Q: What is the target here?
A: It is a predicted acetyltransferase from bacteria, and the sequence may be just one domain of it. Enzymes of this kind transfer an acetyl group from acetyl-CoA to another molecule.

Q: Here are the two starting sequences, each numbered from its first residue.
Target: MNDMLLRAARPYEAAALSELALRSKAHWGYDEAFLERCRAELTLRSDDVTAHRTTVAEIDGHLAGFYSLAGQAPEGELTYLYVEPDHIGSGVGRRLWQHAVDTARALGFERFTLDADPFAEDFYRRMGAVRIGLVPSGSIPGRPLPQLAYRLL
Starting binder: MDARKDREYYGRLPDEEFAEDLQAYMGDNATEEQLRRLAEMYGAPEERFRRLLALYRERARRRQ

The two are predicted to dock like this:
């Protein structure tokens, strides 16, 4: 039985979640110049935490990861999904994904989309998302990102 | 079940804070049925759901 708790994020956690996202992205080996260009997109504001249905995973009282799910039925967007580096590969990402899907289903979403970091595309595909195109990166001019969709049946 | 700890947490959470979390998940315009499904995800019994719904509607009204 895992001891993982998933709960709504508190708006005052925005700074901690922003730092978690940055650490998570850094885990894949991106250099500091790249990460600095991404900082704005990885910075959550307190209002974003609420507006984008942000959910955290806790293990032993510590933040282990989070996701944000935006949009209104029937269509949503998974705007963030990040896991603390010490917990990558431990099932936190899968648990967050399952919670996001269950939440989206309860809310009446028919699908949601996401713009994946290339290092994360395989994870989303294993979870059942399907690539639907490419979108420009808002942070890195000229860099395309995979866009995926998940259909709730 | 993966959700047992989630249900324990929300079972102890004050109604006002739980309603705030429902608003975080649903925004201001959720239907009663949508709210019921979300509250049931966290194990809220019907009596508690009625209190959560009232609090949700009051919060949504004040934010408009």
């Amino acid at each position: 039985m895992n001891d993982m708790l998933l709960r709504a994020a508190r708006p005052y956690e925005a700074a901690a979640l922003s730092e978690l996202a940055l650490r998570s992205k850094a885990h894949w080996g991106y250099d500091e110049a790249f990460l600095e260009r991404c900082r704005a997109e990885l910075t959550l504001r307190s209002d974003d935490v609420t507006a984008h249905r942000t959910t955290v995973a806790e293990i032993d009282g510590h933040l282990a990861g989070f996701y944000s799910l935006a949009g209104q039925a029937p269509e949503g967007e998974l705007t963030y999904l990040y896991v603390e580096p010490d917990h990558i590969g431990s099932g936190v990402g899968r648990r967050l994904w399952q919670h996001a899907v269950d939440t989206a289903r309860a809310l009446g979403f028919e699908r949601f989309t996401l713009d994946a970091d290339p290092f994360a595309e395989d994870f989303y595909r294993r979870m059942g998302a399907v690539r639907i195109g490419l979108v420009p990166s808002g942070s890195i001019p000229g860099r395309p990102l995979p866009q995926l969709a998940y259909r709730l049946l | 079940m993966d959700a047992r700890k989630d249900r324990e947490y929300y079972g102890r959470l004050p109604d006002e804070e739980f309603a705030e979390d429902l608003q975080a998940y649903m925004g201001d315009n959720a239907t009663e049925e949508q709210l019921r499904r979300l509250a049931e995800m966290y194990g809220a019994p019907e009596e508690r759901f009625r209190r959560l719904l009232a609090l949700y509607r009051e919060r949504a009204r004040r934010r408009q």
Where on the target does the binder sit?
A: In the model, it sits on a patch built from several pieces of the target. One is the stretch D3 to R10, partly an exposed strand. Beside it lie V49 to T55, and then R95 to G108, which is mostly helix. The patch mixes greasy residues such as L5, L6 and L107 with several positive ones: R7, R10, R53, R95 and R105.

Q: And how does the starting binder hold on?
A: It is a small protein with three helices at the interface. In the model, helix 1 lies along the target's strand, with K5 near D3, D6 in a salt bridge with R95, and Y9 and Y10 by R7. Helix 2 brings D21, Y25 and M26, and helix 3 brings Q34, R37, M41 and Y42. Every effect discussed below rests on how a structure prediction model scores the interface; structures and outcomes alike are computed, not measured.

Q: Round 1 is at position 21 of the binder, on helix 2, where D21 rests against target A8. Assume D21E were introduced. Is binding to the target predicted to drop?
A: No, it's predicted to rise, by a clear margin. E21 keeps the negative charge on a longer side chain and still rests against A8. Elsewhere, binder Y25 gains contact with target R53 while Y10 loses its contacts with R7 and A8, so the contacts don't settle where the gain comes from. D21E joins the current lead.

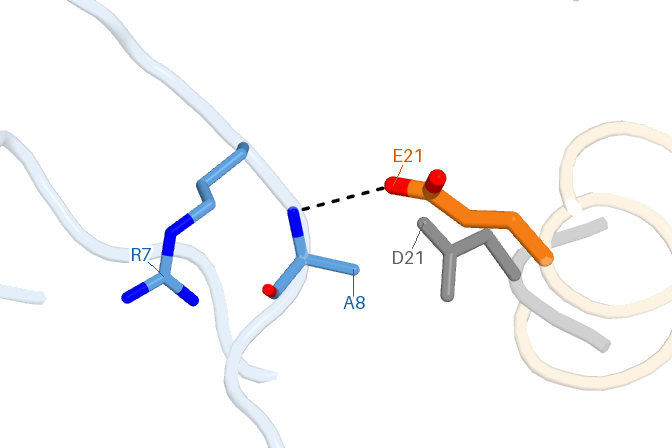
D21E on the binder, with the old side chain in gray, the new one in orange and target residues R7 and A8 in blue. In every panel, a dashed line is a polar contact in that particular model; the discussion ignores those that don't recur across predictions.

Q: Round 2 goes to helix 1, where Y10 makes only light contact with target L6, R7 and A8. How would predicted binding shift if the binder took on Y10L?
A: It would likely weaken. The model doesn't settle on a position for L10, so its contacts can't be compared with the tyrosine's. Leucine is greasy but has neither the ring nor the hydroxyl, and losing one or both may be the cost. The current lead keeps Y10.

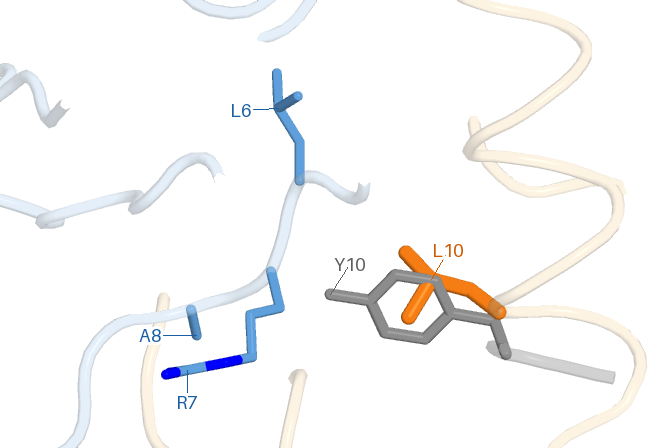
Y10L on the binder, shown with target residues L6, R7 and A8.

Q: Round 3 is at Y25 on helix 2. It packs against target A8, R53 and T103, its side chain hydrogen-bonds to T55, and its backbone hydrogen-bonds to R53. Is the Y25E variant worth synthesizing if my goal is a design with stronger predicted binding?
A: No, it probably binds worse. Glutamate's negative charge might seem a match for target R53, but the modelled side chain finds no reliable place. The likely reason is that glutamate lacks the broad aromatic surface that tyrosine lays on this part of the target. Y25 stays.

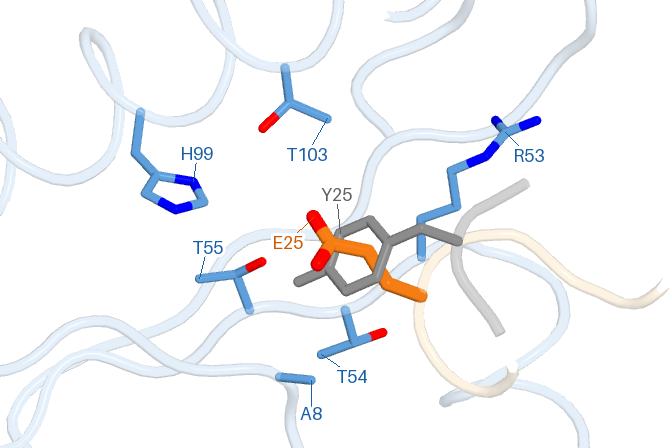
Y25E on the binder, shown with target residues A8, R53, T54, T55, H99 and T103.

Q: Round 4 moves to helix 3, where M41 packs against target H99 and D102. Assume M41H were introduced. Is binding predicted to drop?
A: Yes, predicted to drop, and by a lot. The position of H41 is uncertain in the model, so the methionine's packing can't be counted on any more. Histidine is more polar than methionine, which may suit this packed spot less well. The current lead is unchanged.

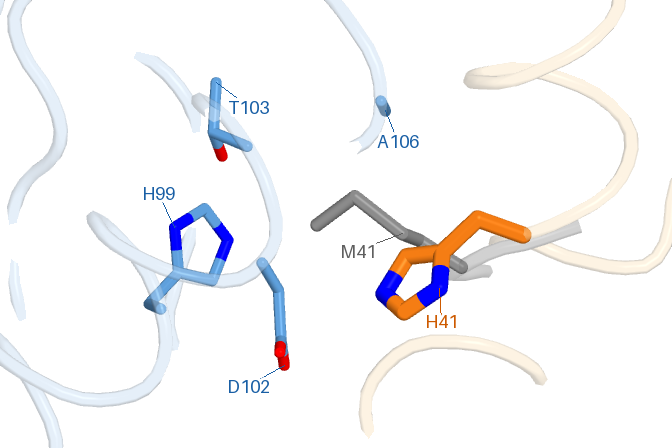
M41H on the binder, shown with target residues H99, D102, T103 and A106.

Q: Round 5 makes two mutations at once: D2E in the loop before helix 1, and E21K on helix 2. D2 hydrogen-bonds to target R95 through its backbone, and E21 rests on A8. How would predicted binding shift if the binder took on both?
A: It would likely weaken, heavily. Neither new side chain is placed with confidence. D2E keeps its charge, while E21K flips a negative charge to a positive one close to target R7 and R10, so repulsion there is a plausible cause. The pair is only tried together, though, so the blame can't be assigned. Both are dropped.

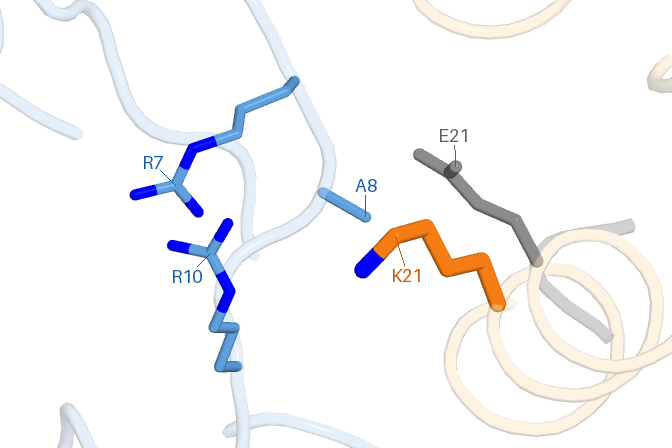
E21K on the binder, shown with target residues R7, A8 and R10.

Q: Round 6 is another pair: K5E on helix 1, where K5 lies against target D3, M4 and L5, and Y25K on helix 2, in the tyrosine's place beside A8, R53 and T103. Is this variant worth synthesizing if I want predicted binding to improve?
A: No, it probably binds much worse. Both new side chains lack a dependable position. Each mutation puts like charges near each other, glutamate by target D3 and lysine by target R53, which may hurt. How much each contributes can't be told from the pair. The current lead keeps K5 and Y25.

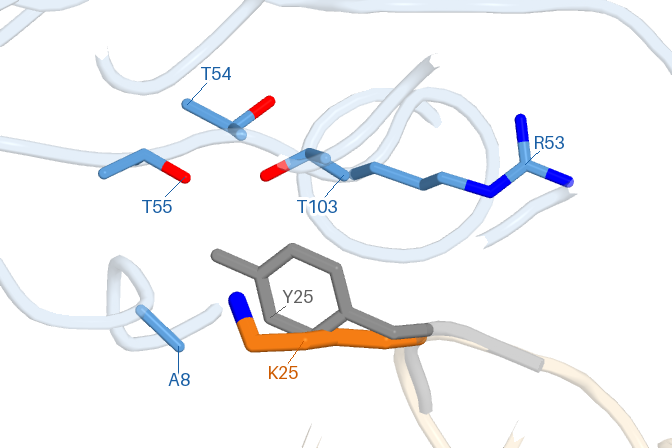
Y25K on the binder, laid onto the earlier design's pose, with target residues A8, R53, T54, T55 and T103.

Q: Round 7 returns to position 25 alone. Assume Y25S were introduced. Is binding predicted to drop?
A: Yes, predicted to drop, clearly. Serine keeps a hydroxyl but is far smaller than tyrosine, and the model gives it no firm pose. That fits the idea that the ring's packing against A8, R53 and T103 matters, and that a hydroxyl by itself can't stand in for it. Y25 stays.

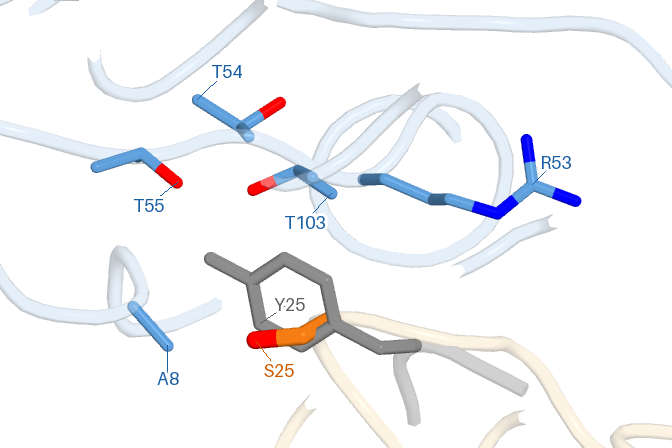
Y25S on the binder, shown with target residues A8, R53, T54, T55 and T103.

Q: Round 8 is at Q34 on helix 3, which lightly touches target A106 and L107. How would predicted binding shift if the binder took on Q34W?
A: It would likely weaken, by a large amount. Tryptophan could in principle add greasy contact, yet no clear position for it emerges. It is much bulkier than glutamine, so it may simply not fit here. The current lead keeps Q34.

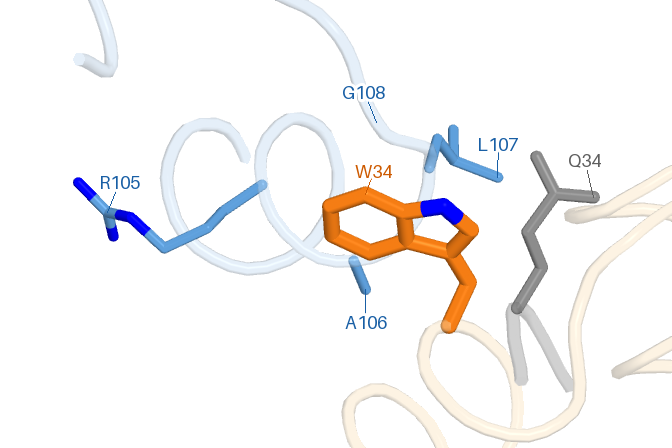
Q34W on the binder, shown with target residues R105, A106, L107 and G108.

Q: Round 9 pairs Y9G on helix 1, where Y9 packs against target L5 and R7, with Q34D on helix 3, beside A106 and L107. Is this variant worth synthesizing if my goal is a better predicted binder?
A: No, it probably binds much worse. Glycine has no side chain, so the packing of Y9 on L5 and R7 is gone, which is a likely part of the loss. D34 has no well-defined place either, and its share can't be separated out. Neither mutation is kept.

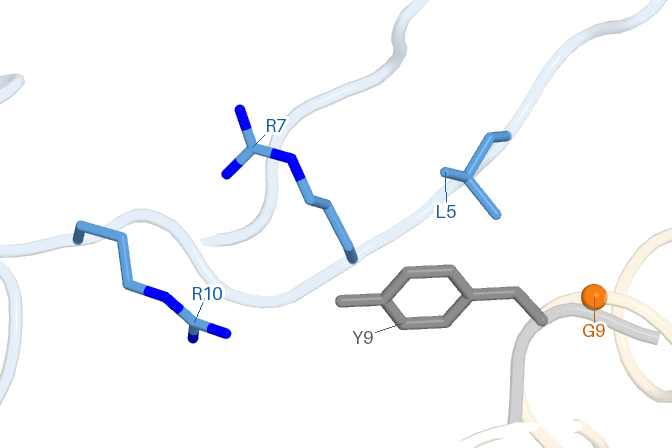
Y9G on the binder, shown with target residues L5, R7 and R10.

Q: Round 10 is at Y10 once more, by target L6, R7 and A8. Assume Y10W were introduced. Is binding predicted to drop?
A: Yes, predicted to drop. W10 is aromatic and larger, but its modelled position is unsure. Leucine also loses out here, so neither greasiness nor an aromatic ring seems to be enough. What both replacements lack is tyrosine's hydroxyl, which may be what counts, though the current lead's light contacts don't prove it.

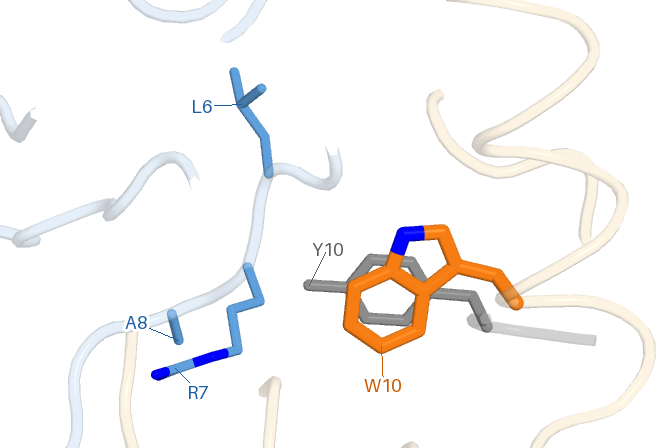
Y10W on the binder, shown with target residues L6, R7 and A8.

Q: Round 11 is in the loop before helix 1, where A3 just grazes target R95. How would predicted binding shift if the binder took on A3D?
A: It would probably not shift. D3 still only grazes R95, despite the opposite charges. Binder Y10 picks up a hydrogen bond to the backbone of target A8, but that brings no predicted benefit overall. The current lead stays as it is, with A3.

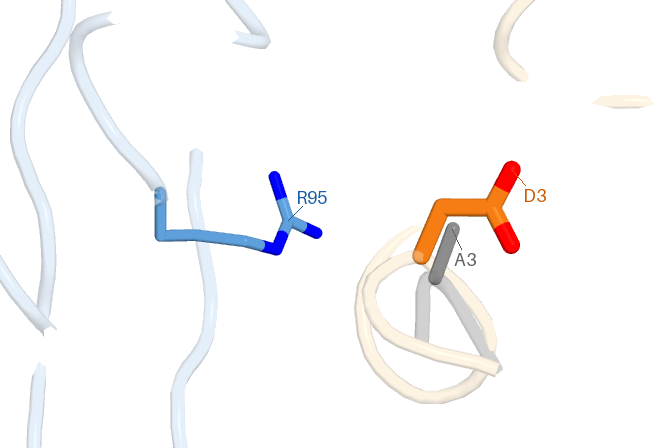
A3D on the binder, shown with target residue R95.

Q: Round 12 is at A24 on helix 2, a small side chain that scarcely reaches target T50. Is the A24F variant worth synthesizing if my goal is stronger predicted binding?
A: Yes, likely worth it, with a large predicted gain. F24 packs against target A8, V49, T50, R53 and T54, where alanine had almost nothing. Binder Y25 also gains contact with H99, while M1 loses R95 and D6 loses its packing on L6. The big aromatic side chain probably gains by covering surface that alanine left open. A24F joins the current lead.

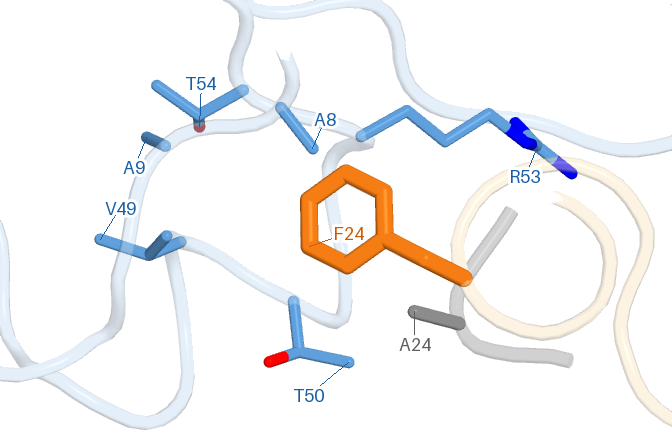
A24F on the binder, shown with target residues A8, A9, V49, T50, R53 and T54.

Q: Round 13 is at K5 on helix 1, against target D3, M4 and L5. Assume K5L were introduced. Is binding predicted to drop?
A: Yes, predicted to drop. L5 on the binder packs against the same three target residues, and Y25 even gains a hydrogen bond to the backbone of A8, so the contact list doesn't show the loss. What disappears is the lysine's positive charge near the negative target D3, a reasonable suspect. K5 stays.

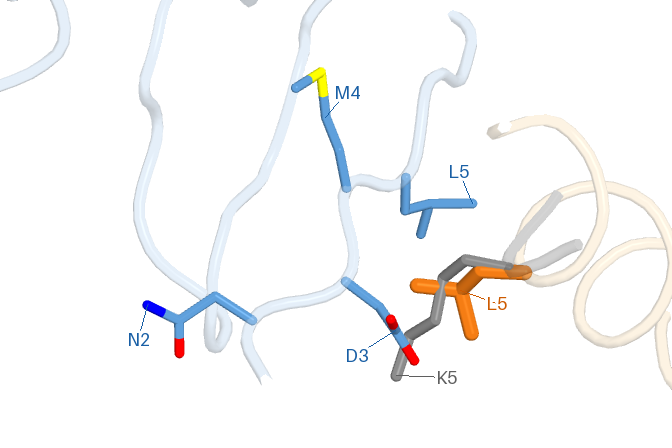
K5L on the binder, shown with target residues N2, D3, M4 and L5.

Q: Round 14 is at Y9 on helix 1, against target L5 and R7. How would predicted binding shift if the binder took on Y9K?
A: It would likely weaken, by a large margin. K9 still packs against L5 but loses R7. Binder K5 forms a salt bridge with target D3 yet gives up its packing there and on M4 and L5. Trading an aromatic ring for a positive charge near target R7 probably costs more than the new contacts return. Y9 stays.

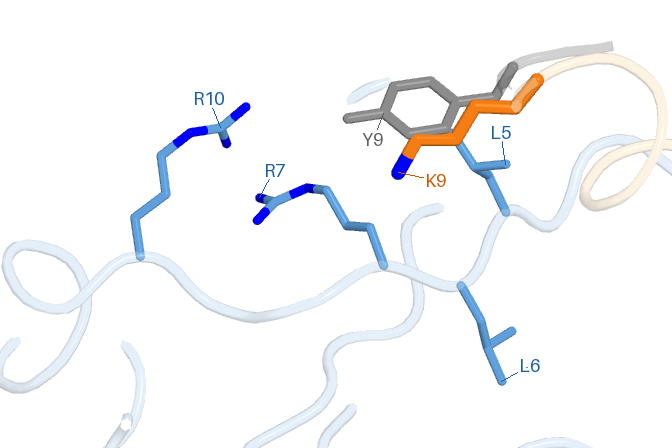
Y9K on the binder, shown with target residues L5, L6, R7 and R10.

Q: Round 15 is at L38 on helix 3, which makes slight contact with target A106. Is the L38K variant worth synthesizing if I'm after a gain in predicted binding?
A: Yes, likely worth it, with a clear predicted gain. K38 hydrogen-bonds to target T103, a polar contact that leucine's side chain can't make, and that may be the main benefit. Y9, Y25 and Q34 also gain hydrogen bonds, to R10 and to the backbones of A8 and L107, while Y25 loses its packing on T103. L38K joins the current lead.

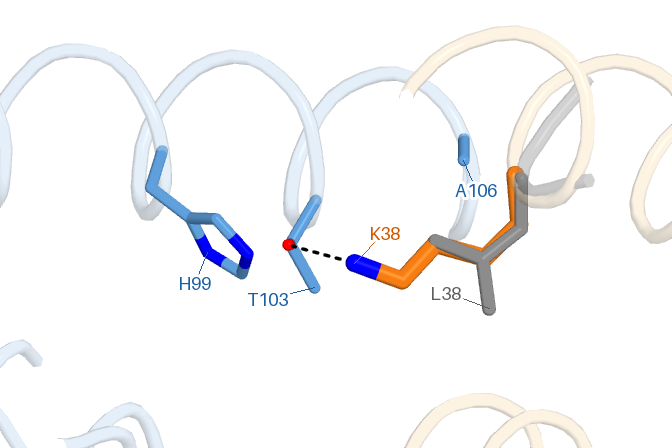
L38K on the binder, shown with target residues H99, T103 and A106.

Q: Round 16 combines A3G in the loop before helix 1 with R37M on helix 3, where R37 packs against target R105 and A106. Assume both were introduced. Is binding predicted to drop?
A: No, it's predicted to rise, clearly. G3 only brushes R95, and M37 packs against the same two residues as the arginine did. Removing a positive charge beside target R105 may help, but the two mutations aren't separated, so neither gets the credit. Both join the current lead.

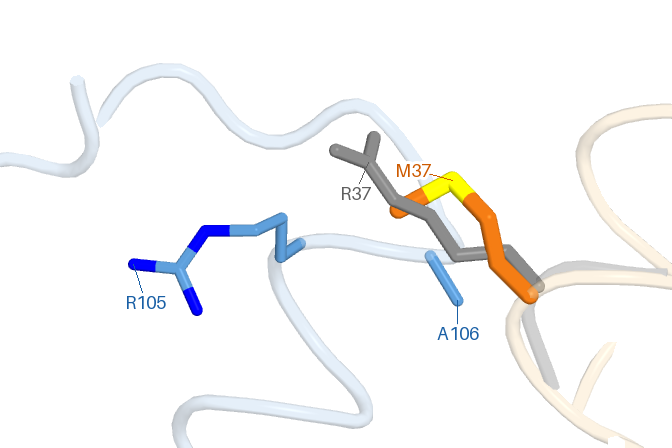
R37M on the binder, shown with target residues R105 and A106.

Q: Which design is the best overall?
A: The one from round 16, carrying A3G, D21E, A24F, R37M and L38K. Its predicted binding is far better than the starting design's, and its modelled interface is confident. Whether it really binds is unknown.
Final binder: MDGRKDREYYGRLPDEEFAEELQFYMGDNATEEQLRMKAEMYGAPEERFRRLLALYRERARRRQ

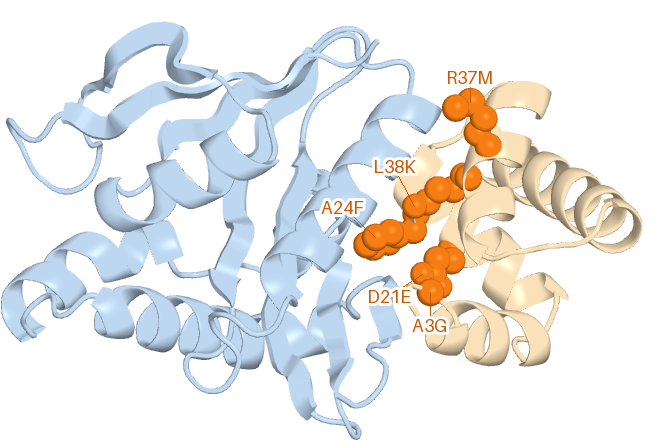
The whole final complex, with the target in pale blue, the binder in pale orange and the side chains that differ from the start as orange spheres.

Q: So what does this target want from a binder?
A: The predictions favor aromatic side chains in the middle of the interface. Position 25 wants tyrosine: glutamate and serine each do worse, and so does lysine in a pair. Position 24 favors a large aromatic, phenylalanine over alanine, to cover V49, T50, R53 and T54. Position 9 also favors tyrosine over lysine, and over glycine in a pair.

Q: And around those?
A: Tyrosine is favored at 10 over both leucine and tryptophan, and methionine at 41 over histidine, against H99 and D102. Lysine suits position 5, near target D3, where leucine does worse. Lysine also suits position 38, where it can reach T103. Glutamate is favored over aspartate at 21. Glutamine is the safer choice at 34, since tryptophan does much worse and aspartate is tried only in a losing pair. Methionine at 37 looks good beside R105, though it arrives together with A3G.

Q: What should I avoid?
A: The predictions advise against shrinking or charging the central tyrosines, and against forcing bulk in at position 34. Positive charge near the target's arginines is a risk, with Y9K the clearest case and E21K and Y25K suggestive only, as each is tested in a pair. An opposite charge isn't a sure gain either: A3D beside R95 changes nothing in the predictions, and Y25E near R53 does worse.